# Reshaping an antibody interface with a bacterial thioredoxin-like protein

The target is a bacterial thioredoxin-like fold domain-containing protein: MSKKVQLLVSQWCPTCPQAEQVWQRIAEETDAELEILDVAQRPGRDIIARLMIRSVPATVIDDRLTFVGVPDPKEALAAVQTADAHPQTA

The starting binder is an antibody Fv: VH: EVQLVQSGAEVKKPGASVKVSCKASGYTFTDYIMHWVRQAPGQGLEWIGGIIPGIGYTFYRRKFQGRVTMTADTSTSTVYMELSSLRSEDTAVYYCARQEAITSNYIDYWGQGTLVTVSS VL: DVQVTQSPSSLSASVGDRVTITCRSSQSPPYPYIKISVSWYLHKPGKAPQLLIYENSERASGVPDRFSGSGSGTDFTLTISSLQPEDFATYYCQQVYNYQLTFGQGTKVEIK

Folding the sequences together gives this model.
Amino acid sequence: MSKKVQLLVSQWCPTCPQAEQVWQRIAEETDAELEILDVAQRPGRDIIARLMIRSVPATVIDDRLTFVGVPDPKEALAAVQTADAHPQTA
Amino acid sequence: EVQLVQSGAEVKKPGASVKVSCKASGYTFTDYIMHWVRQAPGQGLEWIGGIIPGIGYTFYRRKFQGRVTMTADTSTSTVYMELSSLRSEDTAVYYCARQEAITSNYIDYWGQGTLVTVSS
Amino acid sequence: DVQVTQSPSSLSASVGDRVTITCRSSQSPPYPYIKISVSWYLHKPGKAPQLLIYENSERASGVPDRFSGSGSGTDFTLTISSLQPEDFATYYCQQVYNYQLTFGQGTKVEIK
Repeated sequence: MSKKVQLLVSQWCPTCPQAEQVWQRIAEETDAELEILDVAQRPGRDIIARLMIRSVPATVIDDRLTFVGVPDPKEALAAVQTADAHPQTA
Repeated sequence: EVQLVQSGAEVKKPGASVKVSCKASGYTFTDYIMHWVRQAPGQGLEWIGGIIPGIGYTFYRRKFQGRVTMTADTSTSTVYMELSSLRSEDTAVYYCARQEAITSNYIDYWGQGTLVTVSS
Repeated sequence: DVQVTQSPSSLSASVGDRVTITCRSSQSPPYPYIKISVSWYLHKPGKAPQLLIYENSERASGVPDRFSGSGSGTDFTLTISSLQPEDFATYYCQQVYNYQLTFGQGTKVEIK
């Protein structure tokens, strides 16, 4: 299954363009489903509230906050290429 | 309780500078953007710029670029706005105004205003 | 800079009237994932502005339900369903575009 990547951004975020570039390139090179969301609008505002995210840029992968700030491109690529680990839940 | 308390009224001559302060209390100072907005007599509200206090990053309206400097002192939770090369059209009430959160686009608290009068 | 245009610039009304104020942005946002979000403020002489509506349609705490906001795209509306004596004031819309916060020129609501 492809990873759902939600990049949360703001119009007051000087580093958000860099994070956008990282994820746009990854979305071009993988089957990751990228959605860039303004936190001042729904659904970004709802995700911020639900996950208690306090700073942007922030990356949510499969409903989990995975990166805060501009991610390292190598780590970001690895995060979407990791096979879905379905842990043996207790 | 959130409070924004501004410095007192100023009278300046053309060509001078003015520095207005805004002391914040009742919240975590570095978590919110502080804006400056003015209203000249008979005019509407005009945004001047804003600052992210913890990192000192500023956003200025292009009209004021080169004449305005905003600074923050995190130890006193105070924001400053300095406007230079004053002209008579800079006569206005100047407000500090807190943006609700860096993740929002609106102002939830305003200072009481500071009248700056520029006259010969 | 983005222009934010309110209409009308002034109006006269009686207590109990329905009042509609519009706010229009001169430009669409620079990216398709950015949507314009407006806030509405009430301002009386000698007082600081007061937030009424944020995020197009959300009422600020303590704001009576006669105030409502709507709109999308570049066109937004503040409605006062039944004007009260305390509602005679100047109203401003405000938006953010490209690291700039912009107010409309204001709409003065006066007693008829």

The site centers on the target loop carrying Q11, W12, C13 and P14. Nearby target residues include V39 to R42, the helical E20, R45 and I48, and the loop stretch I53 to V56. Numbering is sequential along each chain.

All structures and outcomes here are computational predictions about the interface, not measurements. Each mutant is compared with the template, the best design so far.

## Light-chain L to F at position 101

Light-chain L101, in CDR-L3, rests against target W12. Provided F is present, the binder's predicted grip stays about the same, and the template is unchanged. F101 also meets W12, while heavy-chain Q99 loses its hydrogen bond to that residue. The extra bulk seems to offer no net benefit.

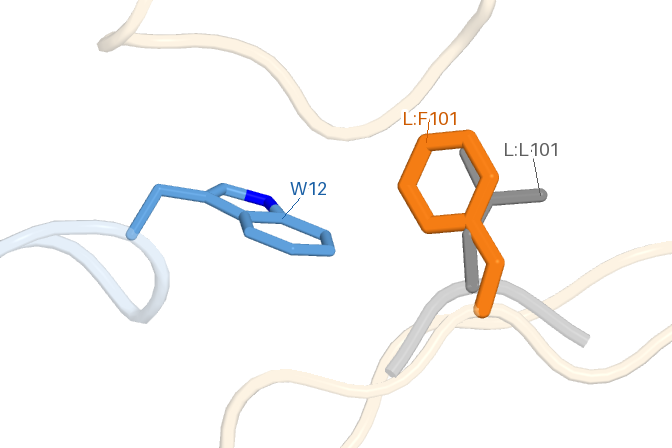
Light-chain L to F at position 101, with the old side chain gray, the new one orange and target W12 blue. These views use one predicted model apiece and draw its polar contacts as dashes; a bond that most other predictions lack is treated as absent in the text.

## Light-chain E to L at position 55

Light-chain E55, in CDR-L2, forms a salt bridge with target R45. The substitution is predicted to leave binding about as tight, and is not adopted. L55 only grazes the target, but heavy-chain D31 gains a salt bridge to target R54 and heavy-chain S104 a backbone hydrogen bond to target W12, perhaps compensating.

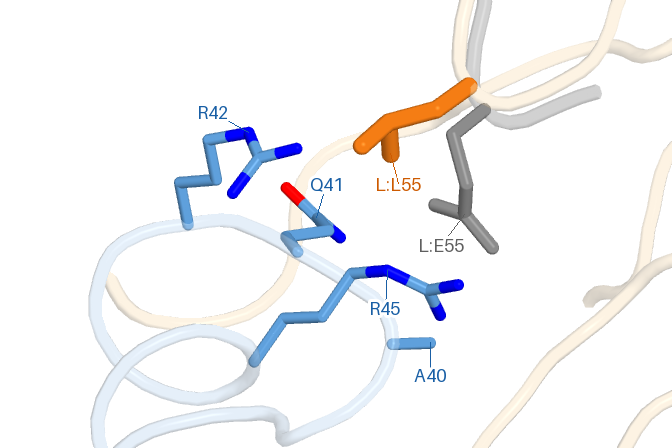
Light-chain E to L at position 55, beside target A40, Q41, R42 and R45.

## Heavy-chain H to Y at position 35

Heavy-chain H35, in CDR-H1, lies against target W12. The takeaway for this substitution is that predicted binding deteriorates, so H35 stays. The mutant cannot be placed reliably on the target, leaving no contacts to interpret. The larger ring may crowd W12.

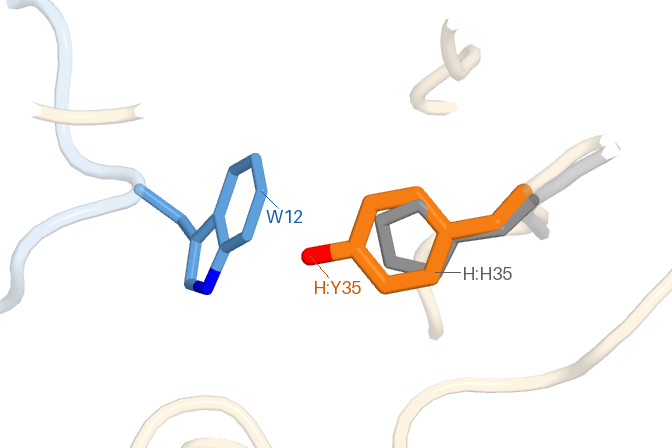
Heavy-chain H to Y at position 35, overlaid on the template's pose beside target W12.

## Light-chain N to I at position 98

Light-chain N98, in CDR-L3, only brushes target Q11. When I is introduced, modelled binding improves greatly, and this mutant becomes the template. I98 packs against Q11 and makes a backbone hydrogen bond to it, while light-chain Y99 gains a backbone-to-backbone bond with the same residue. The branched side chain plausibly helps seat the two loops together.

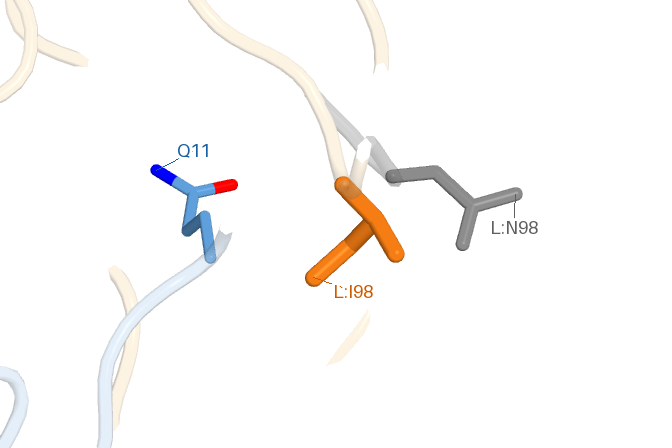
Light-chain N to I at position 98, beside target Q11.

## Heavy-chain F to G at position 59

Heavy-chain F59, in CDR-H2, presses on target W12. Assuming the binder acquires G here, the complex is expected to be far less stable, so F59 is retained. No trustworthy pose emerges, but removing the ring probably takes away a wall of the pocket around W12.

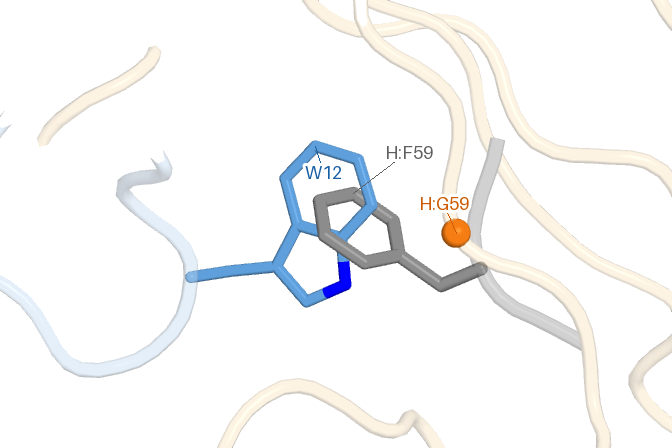
Heavy-chain F to G at position 59, beside target W12.

## Heavy-chain T to F at position 103 and light-chain I to Q at position 98

Heavy-chain T103, in CDR-H3, touches target V39 and shares a backbone hydrogen bond with target A40. Light-chain I98 lies against target Q11. Predicted binding under this pair is impaired, and neither is kept.

F103 reaches target V39, I48 and R54 to V56 but loses the A40 bond. Q98 keeps its backbone bond without the packing, and light-chain Y33 and I34 slip off target V9 and Q11, respectively. The losses seem to outweigh the gains, though neither substitution can be singled out.

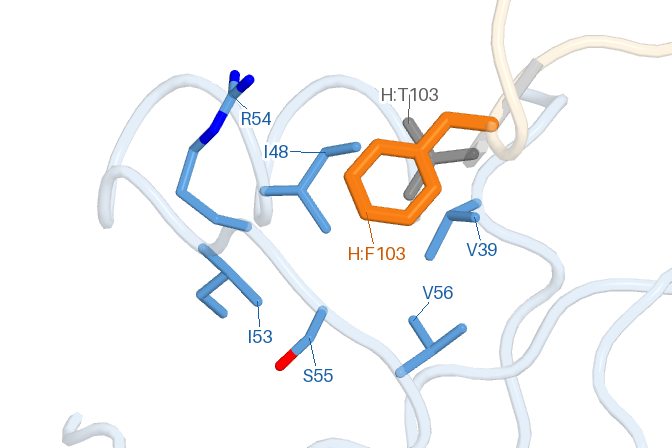
Heavy-chain T to F at position 103, beside target V39, I48 and I53 to V56.

## Heavy-chain T to I at position 103

Heavy-chain T103 again starts against target V39 and A40. Provided I is present, the modelled grip holds, and the template stays as it is. I103 trades those contacts for packing against target I48, apparently an even exchange.

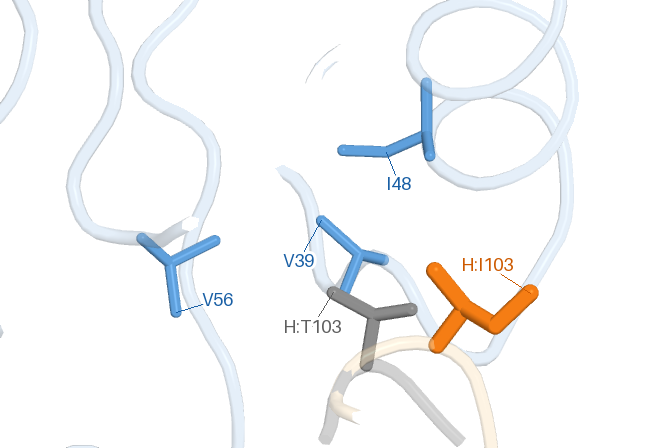
Heavy-chain T to I at position 103, beside target V39, I48 and V56.

## Light-chain Y to V at position 33

Light-chain Y33, in CDR-L1, covers target V9, E20 and I36 and hydrogen-bonds to E20. The substitution is predicted to leave the antibody binding less tightly, so Y33 remains. V33 scarcely reaches I36, and although light-chain Y31 takes over the E20 contacts, valine seems too short to cover the hydrophobic strand residues.

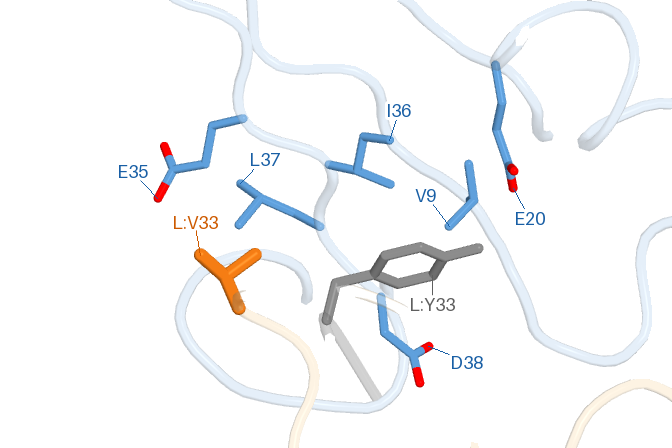
Light-chain Y to V at position 33, beside target V9, E20 and I36.

## Heavy-chain S to W at position 104 and light-chain I to N at position 98

Heavy-chain S104, in CDR-H3, skims target W12 and A40, while light-chain I98 packs against target Q11. The takeaway for this pair is that computed binding deteriorates sharply, and both are dropped.

W104 meets target R45, and N98 keeps only the backbone bond. Heavy-chain I102 gains packing, but heavy-chain T103 loses target V39, and light-chain Y33 loses target V9 and its bond to E20. Undoing the earlier gain at position 98 probably contributes, while the effect of W104 alone is unknown.

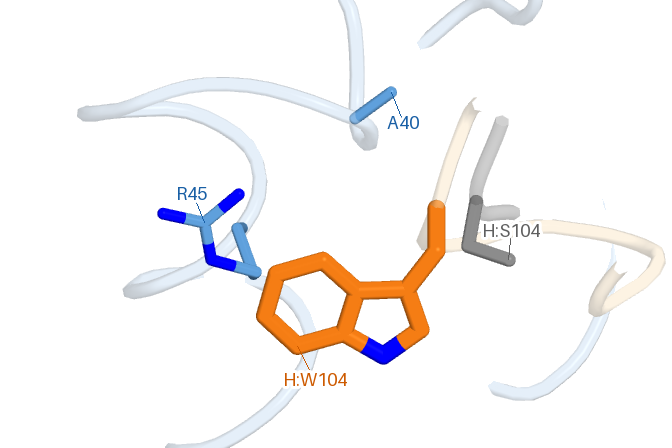
Heavy-chain S to W at position 104, beside target A40 and R45.

## Light-chain E to K at position 55

Light-chain E55 pairs with target R45 and hydrogen-bonds to the backbone of target R42. When K is introduced, predicted binding declines, so E55 stays. K55 lies against R45, bringing two positive charges together. Since leucine is tolerated here in the starting design, repulsion is a likelier cause than the missing salt bridge alone.

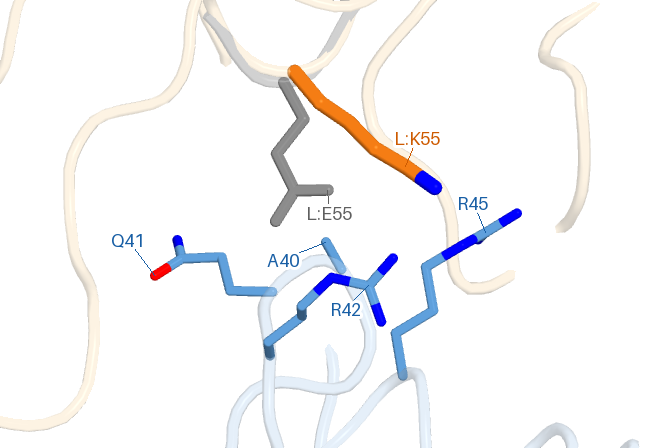
Light-chain E to K at position 55, beside target A40, Q41, R42 and R45.

## Light-chain V to G at position 96

Light-chain V96, in CDR-L3, nestles against target Q11 and W12. Assuming the binder acquires G here, the modelled complex is far less stable, and V96 is retained. The mutant's pose is uncertain, but glycine may leave a cavity and loosen the binder's loop.

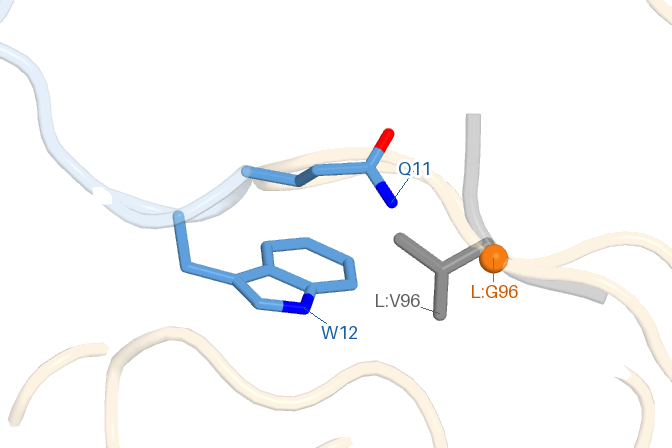
Light-chain V to G at position 96, overlaid on the template's pose beside target Q11 and W12.

## Heavy-chain I to L at position 102 and T to I at position 103

In CDR-H3, heavy-chain I102 hardly touches target S10, W12 and R54, while its neighbor T103 contacts target V39 and A40. Predicted binding under this pair is improved, and both enter the template.

L102 spreads across target V39, R54, S55 and V56. I103 touches V39 and makes a backbone hydrogen bond to target R45, while heavy-chain Q99 loses its bond to target W12. Because I103 alone changes little, the gain probably comes from leucine's fit, by itself or together with I103.

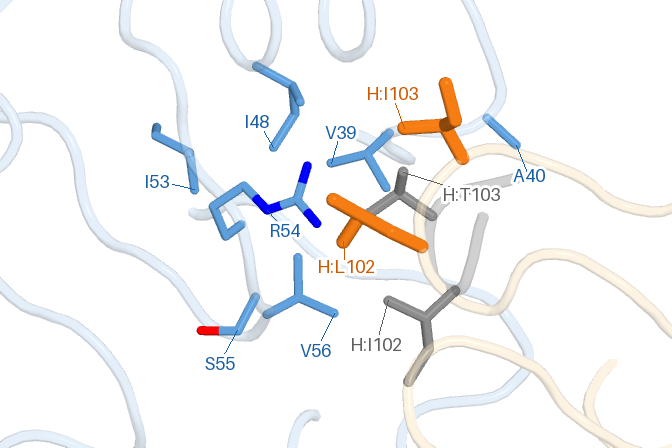
Heavy-chain I to L at position 102 and T to I at position 103, beside target V39, A40, I48 and I53 to V56.

## Heavy-chain Y to F at position 57 and L to I at position 102

Heavy-chain Y57, in CDR-H2, sits on target P14, and heavy-chain L102 covers target V39 and R54 to V56. Together, the substitutions are expected to leave binding less tight, so neither is kept.

F57 still meets P14, but I102 retains only S55 and V56. New contacts elsewhere, with target I48 and R45, apparently do not compensate. Isoleucine's branching may fit less well, though a cost from losing the tyrosine hydroxyl cannot be excluded.

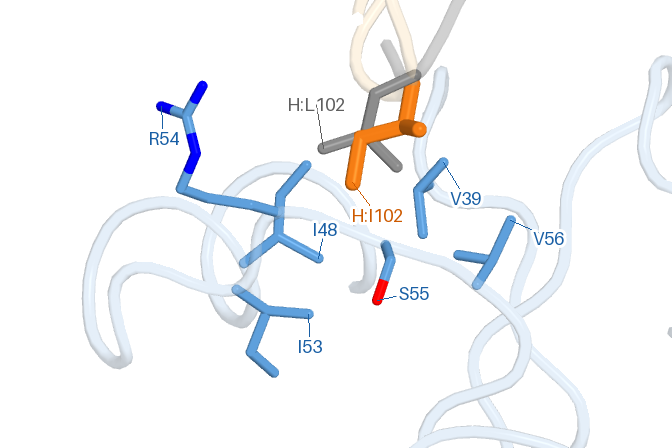
Heavy-chain L to I at position 102, beside target V39, I48 and I53 to V56.

## Heavy-chain Q to M at position 99

Heavy-chain Q99, in CDR-H3, now touches target W12 without a hydrogen bond. The takeaway for this substitution is that predicted binding improves, and M99 joins the template. It touches the same residue, so contacts alone do not explain the gain. A flexible nonpolar side chain may suit the indole ring better than an amide that no longer bonds to it.

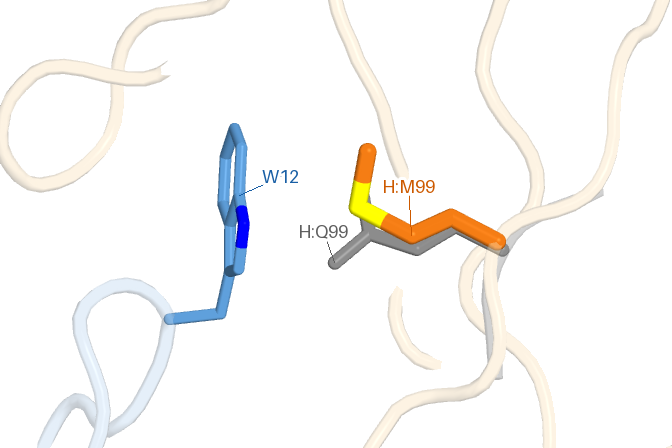
Heavy-chain Q to M at position 99, beside target W12.

## Heavy-chain N to L at position 105

Heavy-chain N105, in CDR-H3, hydrogen-bonds to target W12. When L is introduced, computed binding holds steady, and the template keeps N105. L105 instead leans on target Q11 and A40, which may offset the lost bond.

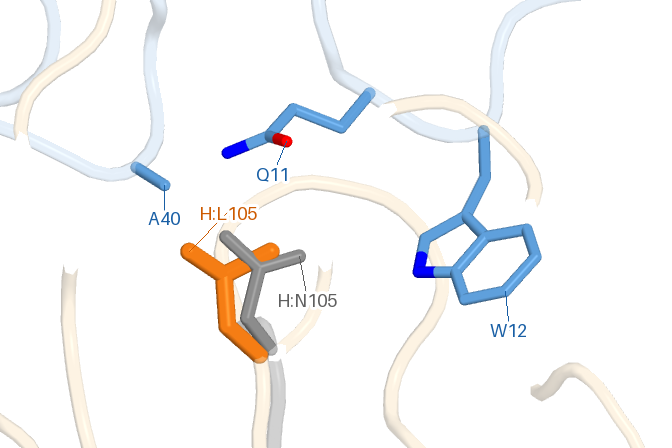
Heavy-chain N to L at position 105, beside target Q11, W12 and A40.

## Heavy-chain L to E at position 102

Heavy-chain L102 lies along target R54, S55 and V56. Predicted binding under this substitution is severely impaired, so L102 stays. E102 touches V56 and hydrogen-bonds to its backbone but loses R54 and S55, while heavy-chain I103 picks up target I48. No salt bridge forms with R54, so the carboxylate probably sheds water without adequate return.

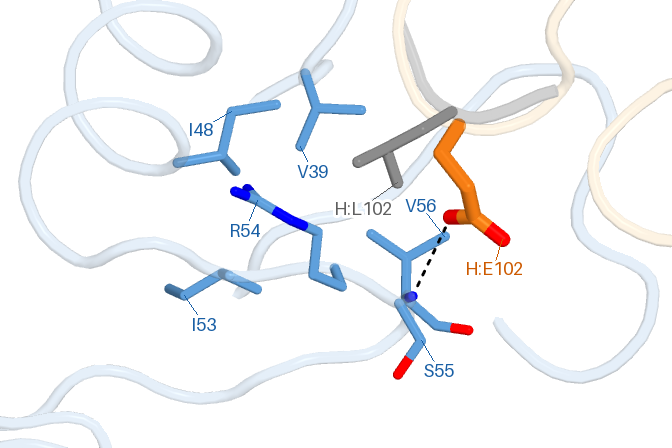
Heavy-chain L to E at position 102, beside target V39, I48 and I53 to V56.

## The resulting design and what the target wants

The best design overall is: VH: EVQLVQSGAEVKKPGASVKVSCKASGYTFTDYIMHWVRQAPGQGLEWIGGIIPGIGYTFYRRKFQGRVTMTADTSTSTVYMELSSLRSEDTAVYYCARMEALISNYIDYWGQGTLVTVSS VL: DVQVTQSPSSLSASVGDRVTITCRSSQSPPYPYIKISVSWYLHKPGKAPQLLIYENSERASGVPDRFSGSGSGTDFTLTISSLQPEDFATYYCQQVYIYQLTFGQGTKVEIK

It carries light-chain I98 and heavy-chain M99, L102 and I103. Its interface is confidently modelled, and its predicted binding is far better than the starting design's.

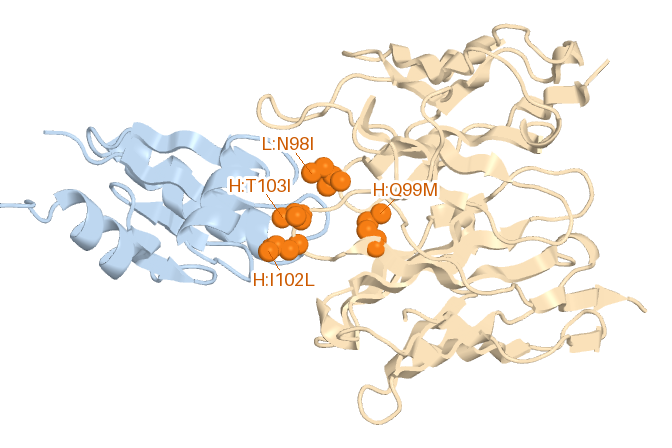
The whole complex, with the target pale blue, the binder pale orange and side chains that differ from the start as orange spheres.

The predictions favor a snug, largely nonpolar pocket for target W12, lined by heavy-chain I33, H35, W47, F59 and M99 and light-chain V96, Y99 and L101. Beside it, they favor a branched hydrophobic side chain at light-chain 98, with backbone hydrogen bonds to target Q11. On the flanks, they favor leucine at heavy-chain 102 against target R54 to V56, and tyrosine's reach at light-chain 33 across target V9, E20 and I36.

Heavy-chain 103 and 105 and light-chain 55 and 101 each tolerate the nonpolar replacement tried on its own. The predictions argue against glycine at heavy-chain 59 or light-chain 96, tyrosine at heavy-chain 35, a negative charge at heavy-chain 102, and a positive charge at light-chain 55 facing target R45.